Q: A phenylalanine sits in a loop of the target, a VOC domain-containing protein from Mucor. How does a 65-residue minibinder meet it?

The target sequence is MFKPTIESIDHIVVAVSDIEKSAEWYHTMLGMTIQRFKTPSAPNQDRIALGFGQQKINLHQRDIEVFPVCKKPALEGTADFCLISKQPVEDFLRHWKEHFCELAVETPVKRTGAQGQLLSAYVYDLDGNLVEVSNYVE

The starting binder is GRTQAEKRREAREMLERFLRFGLRPRASRAEIDRRVEQFLRAAQKEFNDPEIMAWLRRQLARRLQ

Predicted structure:
Amino acid sequence: MFKPTIESIDHIVVAVSDIEKSAEWYHTMLGMTIQRFKTPSAPNQDRIALGFGQQKINLHQRDIEVFPVCKKPALEGTADFCLISKQPVEDFLRHWKEHFCELAVETPVKRTGAQGQLLSAYVYDLDGNLVEVSNYVE
Amino acid sequence: GRTQAEKRREAREMLERFLRFGLRPRASRAEIDRRVEQFLRAAQKEFNDPEIMAWLRRQLARRLQ
Repeated sequence: MFKPTIESIDHIVVAVSDIEKSAEWYHTMLGMTIQRFKTPSAPNQDRIALGFGQQKINLHQRDIEVFPVCKKPALEGTADFCLISKQPVEDFLRHWKEHFCELAVETPVKRTGAQGQLLSAYVYDLDGNLVEVSNYVE
Repeated sequence: GRTQAEKRREAREMLERFLRFGLRPRASRAEIDRRVEQFLRAAQKEFNDPEIMAWLRRQLARRLQ
């Protein structure tokens, strides 16, 4: 009898208004690696993914030519996800403030994560997507 | 303290961080004005220098037409 198992998230999609500006933002604010590519199904459309750890984020402008798609179009500012770092989240907050990012919360907050308690910092990307960076505590 | 040349260099770097990361790509005029005011308050606190502030205001006016 088949019993499904999932090992990990490989990637997610984040909707943005300008993939080039967002790629620079994610690289500078989160240290992600900019990966440029094209797909056979849309060979004239440049694509950007942002690598980190064993995962990536695919950046999609609203007019991206892809299939399959969500039932509703992805809009900028609707993504909400949490990233783990071993670097102190206070250093992320200082870095974001120095770059004039829009903070969602001014100071770190406690949260419950999949593996235990988190200390979390929150920032909006250029399009209002909610980015959380967290340290596991204890 | 910092020399005027050092202040000018640091102000330019601060301005470039703001222009690259401090504004939404299609920000409204009202949003731009609000963020510019926030930037200028931070720069006033950082430099406390009328020449630097005048220079920053001129750069912002030119760059954000």

A: The binder's Met14, Arg17, Phe18 and Phe39 gather around that residue, target Phe100. Binder Phe21 lies against a target helix, and binder Arg20 and Arg24 pair with glutamates. All structures and outcomes here come from prediction, not measurement, and real binding may differ.

Q: Call the best design so far the template, beginning with this one. Would the mutations F21N+R35S be expected to raise or lower binding?

A: Lower it, most likely. Binder Phe21 covers target Glu24, Trp25, Thr28, Met29 and His99; the small, polar asparagine keeps only Met29 and His99. Ser35 loses arginine's hydrogen bond to the target's Phe100 backbone, and binder Arg20 loses its salt bridge.

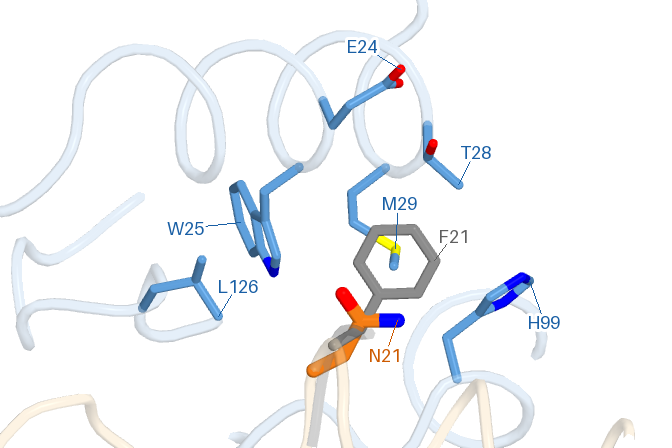
F21N near target Trp25, Met29 and His99, with the old side chain gray, the new orange and target residues blue. The close-ups each come from a single predicted structure, whose polar contacts are dashed; the text goes by what most predictions agree on, which may be fewer bonds.

Q: Which way does R17Y+F18Y shift predicted affinity?

A: Sharply downward, with no reliable placement of the binder. Binder Arg17 normally hydrogen-bonds to the target's Glu98 backbone and rests on His99 and Phe100. Tyrosine may not reproduce that reach, or the new hydroxyl at 18 may fit poorly.

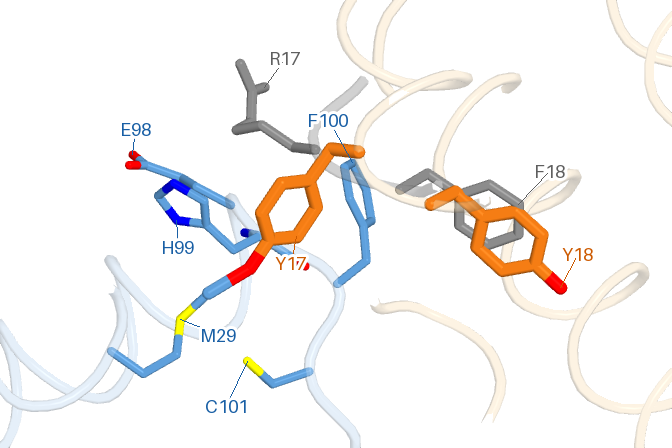
R17Y+F18Y near target Glu98, His99 and Phe100.

Q: Is the effect of R20L+F21I positive, negative or null?

A: Strongly negative, as modelled, and the docking is uncertain. Leucine cannot make binder Arg20's salt bridge to target Glu24, and branched isoleucine lacks the flat face of binder Phe21.

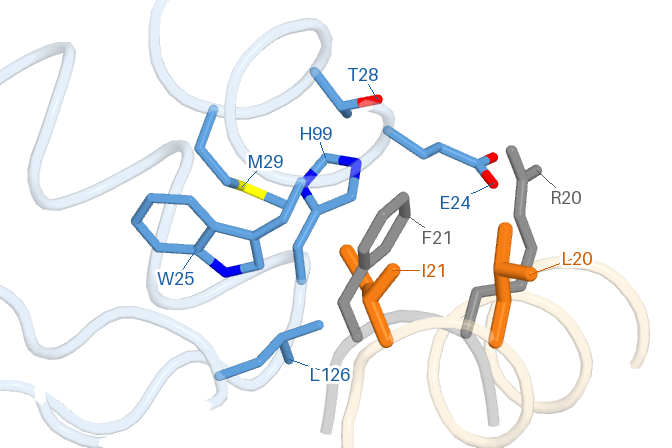
R20L+F21I laid onto the template's pose, near target Glu24 and Trp25.

Q: Is R20Y+R24L expected to cost us any binding?

A: Yes, a large predicted loss, without a trustworthy complex. The design removes the positive charges that pair with target Glu24 and Glu102, a plausible cause.

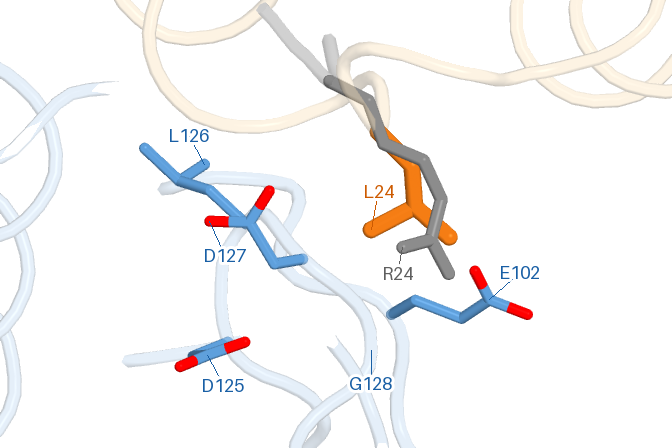
R24L near target Glu102 and Leu126.

Q: Where does R17H+R24Y stand relative to the template?

A: Far behind in predicted binding, and its position is unresolved. Rings replace long, flexible arginines, probably sacrificing the links to the target's Glu98 backbone and Glu102.

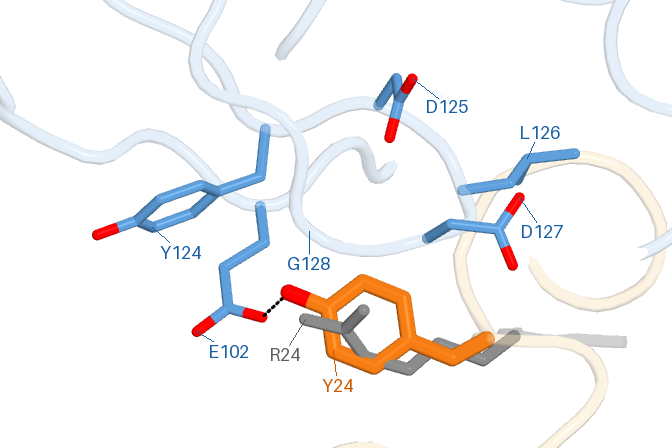
R24Y near target Glu102, Tyr124 and Leu126.

Q: Is F21L+L23E predicted to be a stronger binder or a weaker one?

A: Much weaker, by prediction; no dependable arrangement emerges. Position 21 loses its ring, while binder Leu23, which only grazes target Leu126, becomes an acid near an already acidic surface. Either could hurt.

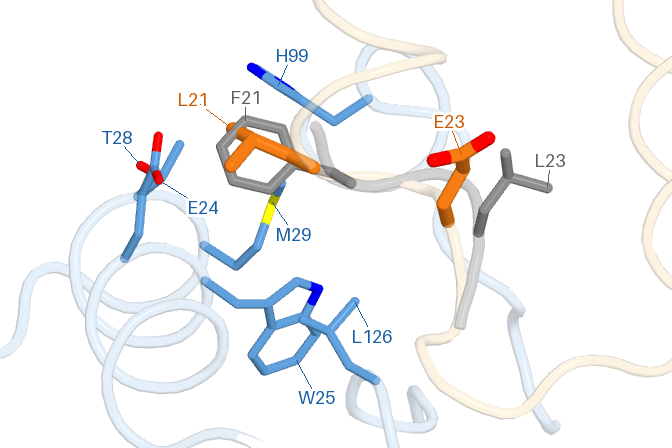
F21L+L23E near target Trp25, Met29 and Leu126.

Q: Would F18I+R24L be expected to raise or lower binding?

A: The prediction is that it lowers it greatly. Binder Ile18 still touches target Phe100, but without an aromatic face. Binder Leu24 trades the salt bridge with target Glu102 for nonpolar contact with Leu126, which may be a poor exchange.

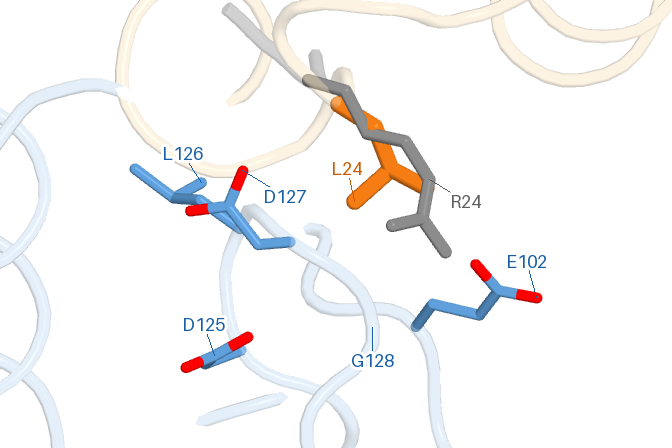
R24L near target Glu102, Leu126 and Asp127.

Q: In which direction does R35W+A42H move computed affinity?

A: Neither; it is likely about unchanged, and the template stays. Binder Trp35 gives up the backbone hydrogen bond to target Phe100, while His42 leans on the ring that alanine hardly reaches. The bond may be dispensable, or the changes may cancel.

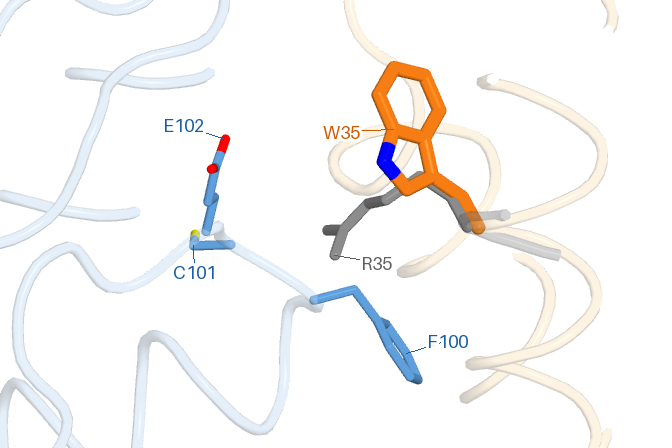
R35W near target Phe100, Cys101 and Glu102.

Q: Is R17K+F21L positive, negative or null for predicted affinity?

A: Heavily negative, as computed. Binder Lys17 keeps its charge and packing but misses the target's Glu98 backbone. Binder Leu21 leaves target His99 and reaches Lys21, and binder Arg24 loses its salt bridge. Even conservative swaps seem to shift the fit.

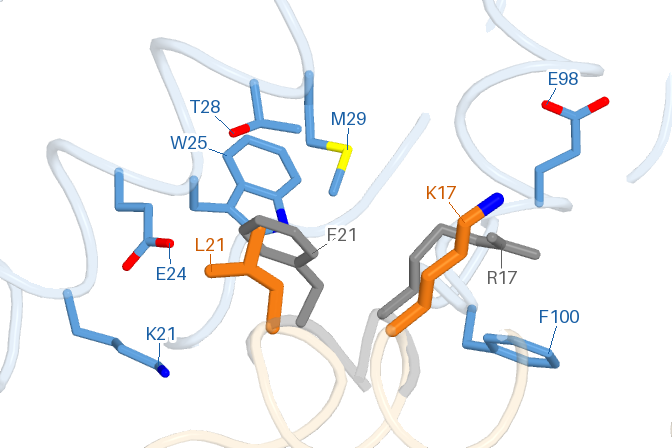
R17K+F21L near target Lys21, Trp25, Glu98 and Phe100.

Q: Is there an expected binding cost to F21Y+R62E?

A: Yes, a loss is predicted. Binder Tyr21 keeps most of the packing and adds hydrogen bonds to target Glu24 and Thr28; position 62, on the third helix, has no lasting contact either way. The contacts don't explain the drop, though burying a hydroxyl can cost more than its bonds repay.

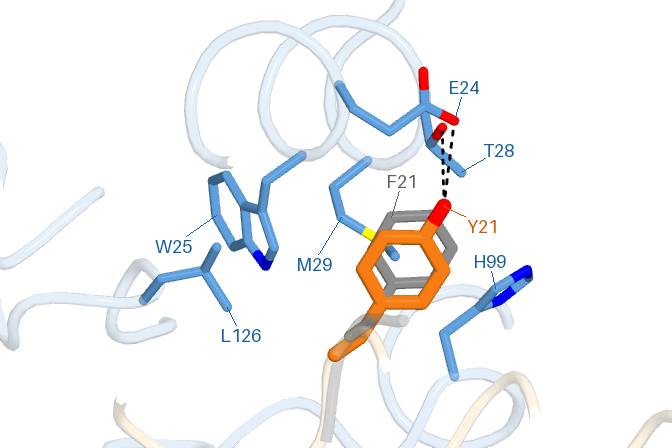
F21Y near target Glu24, Trp25 and Thr28.

Q: How does M14A+P25L compare with the template?

A: It is ahead in predicted binding and becomes the template. Binder Ala14 still touches target Phe100. In the binder's loop, Leu25 keeps proline's contact with target Leu126, adds Lys21, and makes a backbone-to-backbone hydrogen bond with Leu126. Proline lacks a backbone NH, so replacing it may enable that bond, though Ala14 could also contribute.

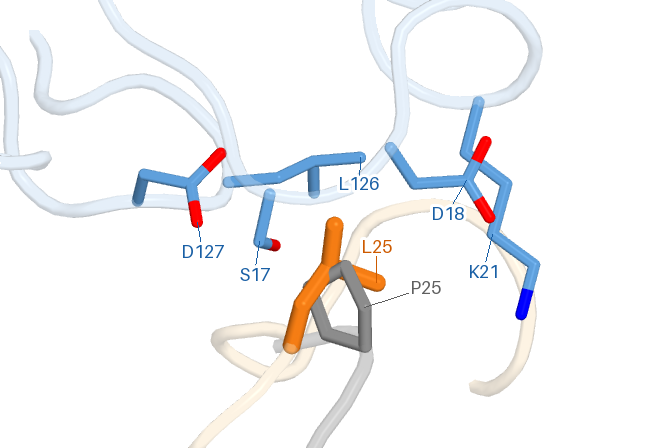
P25L near target Lys21 and Leu126.

Q: Is E13G+A43M predicted to be stronger or weaker?

A: Stronger, in the model, so both mutations join the template. Binder position 13 stays off the target. Met43, on the second helix, reaches target Phe100 where alanine falls short. Fuller enclosure of that ring is the likelier explanation, although neither mutation appears alone.

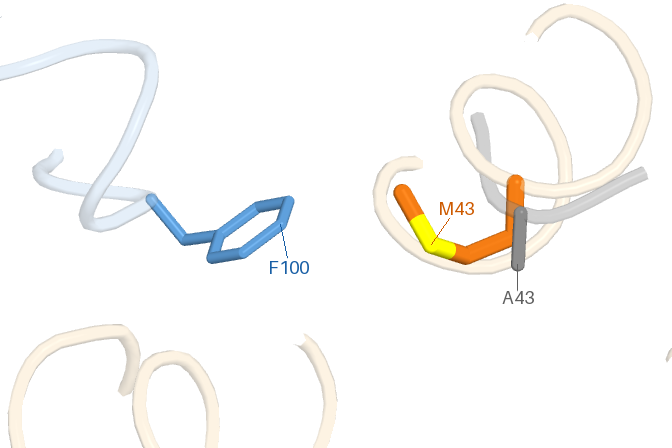
A43M beside target Phe100.

Q: Is R35K+V36A predicted to raise or lower binding?

A: Neither, most likely, so the template stands. Binder Arg35 now rests on target Glu102 as well as bonding to the Phe100 backbone. Lysine merely brushes Glu102, and position 36 has no steady contact before or after. Again that hydrogen bond looks expendable.

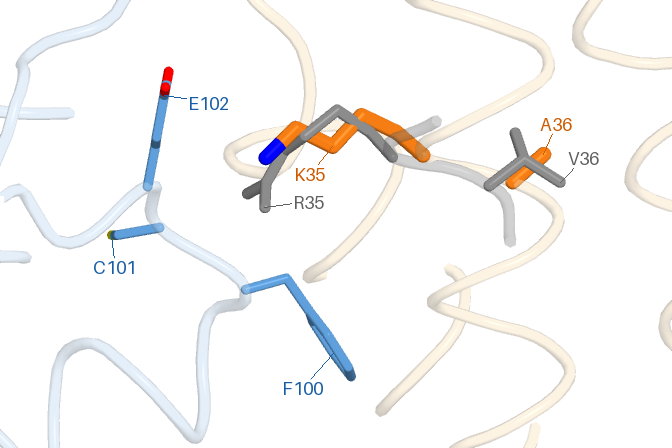
R35K+V36A near target Phe100 and Glu102.

Q: Which way does R24G+R26A take modelled affinity?

A: Steeply downward, by prediction. Binder Gly24 loses the salt bridge to target Glu102 and most contact with Leu126, while Ala26 lets go of target Ser17. Binder Arg35 pairs with Glu102 instead, apparently without compensating. Glycine may also loosen the loop.

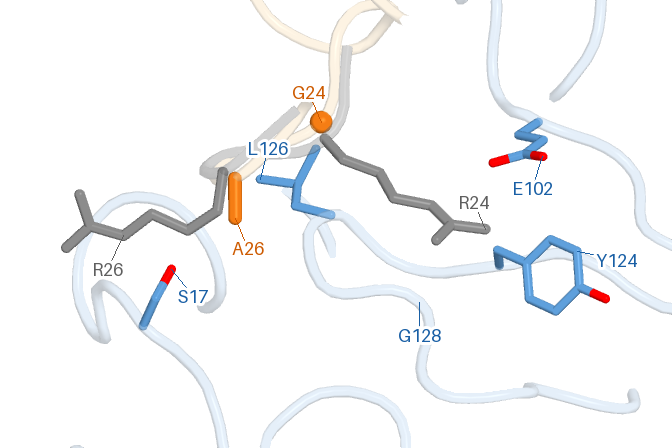
R24G+R26A near target Ser17, Glu102 and Leu126.

Q: What sign does the effect of R20Y+F39I have?

A: Negative and large, as modelled. Binder Tyr20 lies against target Glu24 but offers no opposite charge. Binder Ile39 still meets target Phe100, perhaps less snugly than a ring does.

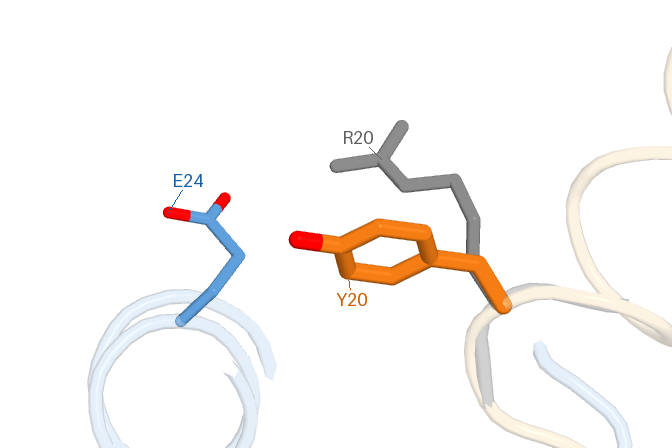
R20Y beside target Glu24.

Q: Does A14L+R35M cost any predicted binding?

A: Yes, binding is expected to fall. Binder Leu14 touches target Phe100 as alanine does, but might crowd it. Binder Met35 loses the hydrogen bond and scarcely reaches target Glu102. Earlier designs tolerate losing that bond, which casts some suspicion on Leu14.

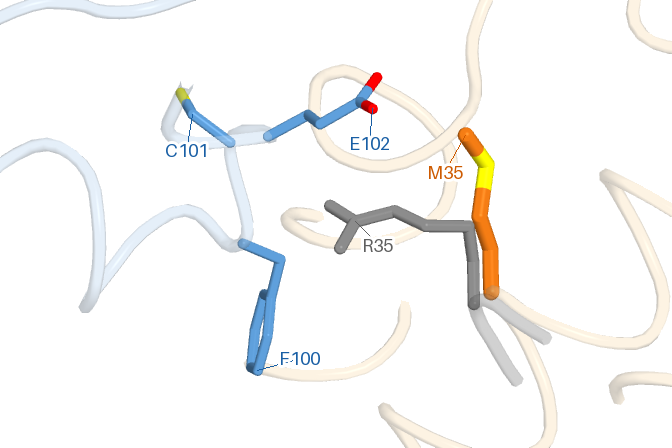
R35M near target Phe100 and Glu102.

Q: Where does F18M+R24N stand?

A: Behind the template in predicted affinity. Binder Met18 stays on target Phe100. Binder Asn24 swaps the salt bridge for hydrogen bonds to target Asp127 and the Leu126 backbone, but binder Leu25 loses its hold on target Lys21 and Leu126. The new bonds seem to come at the neighbor's expense.

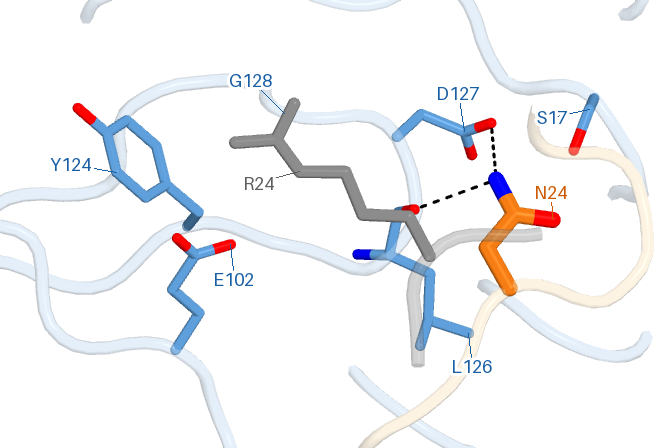
R24N near target Glu102, Leu126 and Asp127.

Q: Which design is best overall?

A: The one carrying E13G+M14A+P25L+A43M, predicted to bind far better than the start, with a confidently modelled interface.

Its sequence is GRTQAEKRREARGALERFLRFGLRLRASRAEIDRRVEQFLRAMQKEFNDPEIMAWLRRQLARRLQ

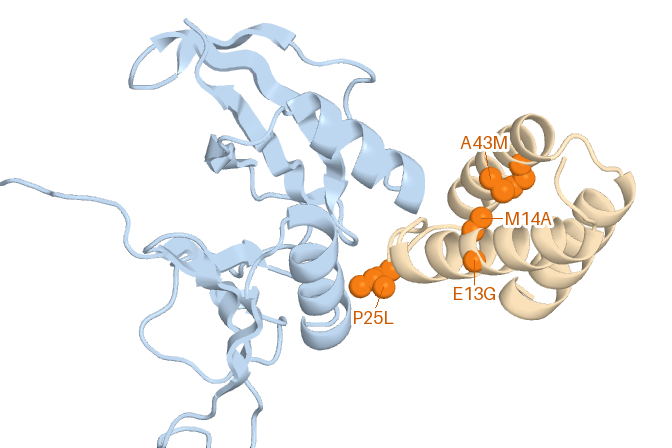
The final complex, target pale blue and binder pale orange, with side chains that differ from the start as orange spheres.

Q: What does this target want from a binder?

A: The predictions favor a nonpolar enclosure for target Phe100, made from binder Phe18, Phe39, Met43 and a small Ala14. They favor phenylalanine at binder position 21, against the target's Trp25 helix, and leucine at 25, with its backbone bonded to target Leu126. Around these go binder Arg17 for the target's Glu98 backbone, Arg20 for Glu24 and Arg24 for Glu102. Binder position 35 is more forgiving.

Because mutations come in pairs, individual roles remain inferences. Still, the predictions argue against replacing those three arginines or the interface phenylalanines, even with similar residues or ones that add hydrogen bonds.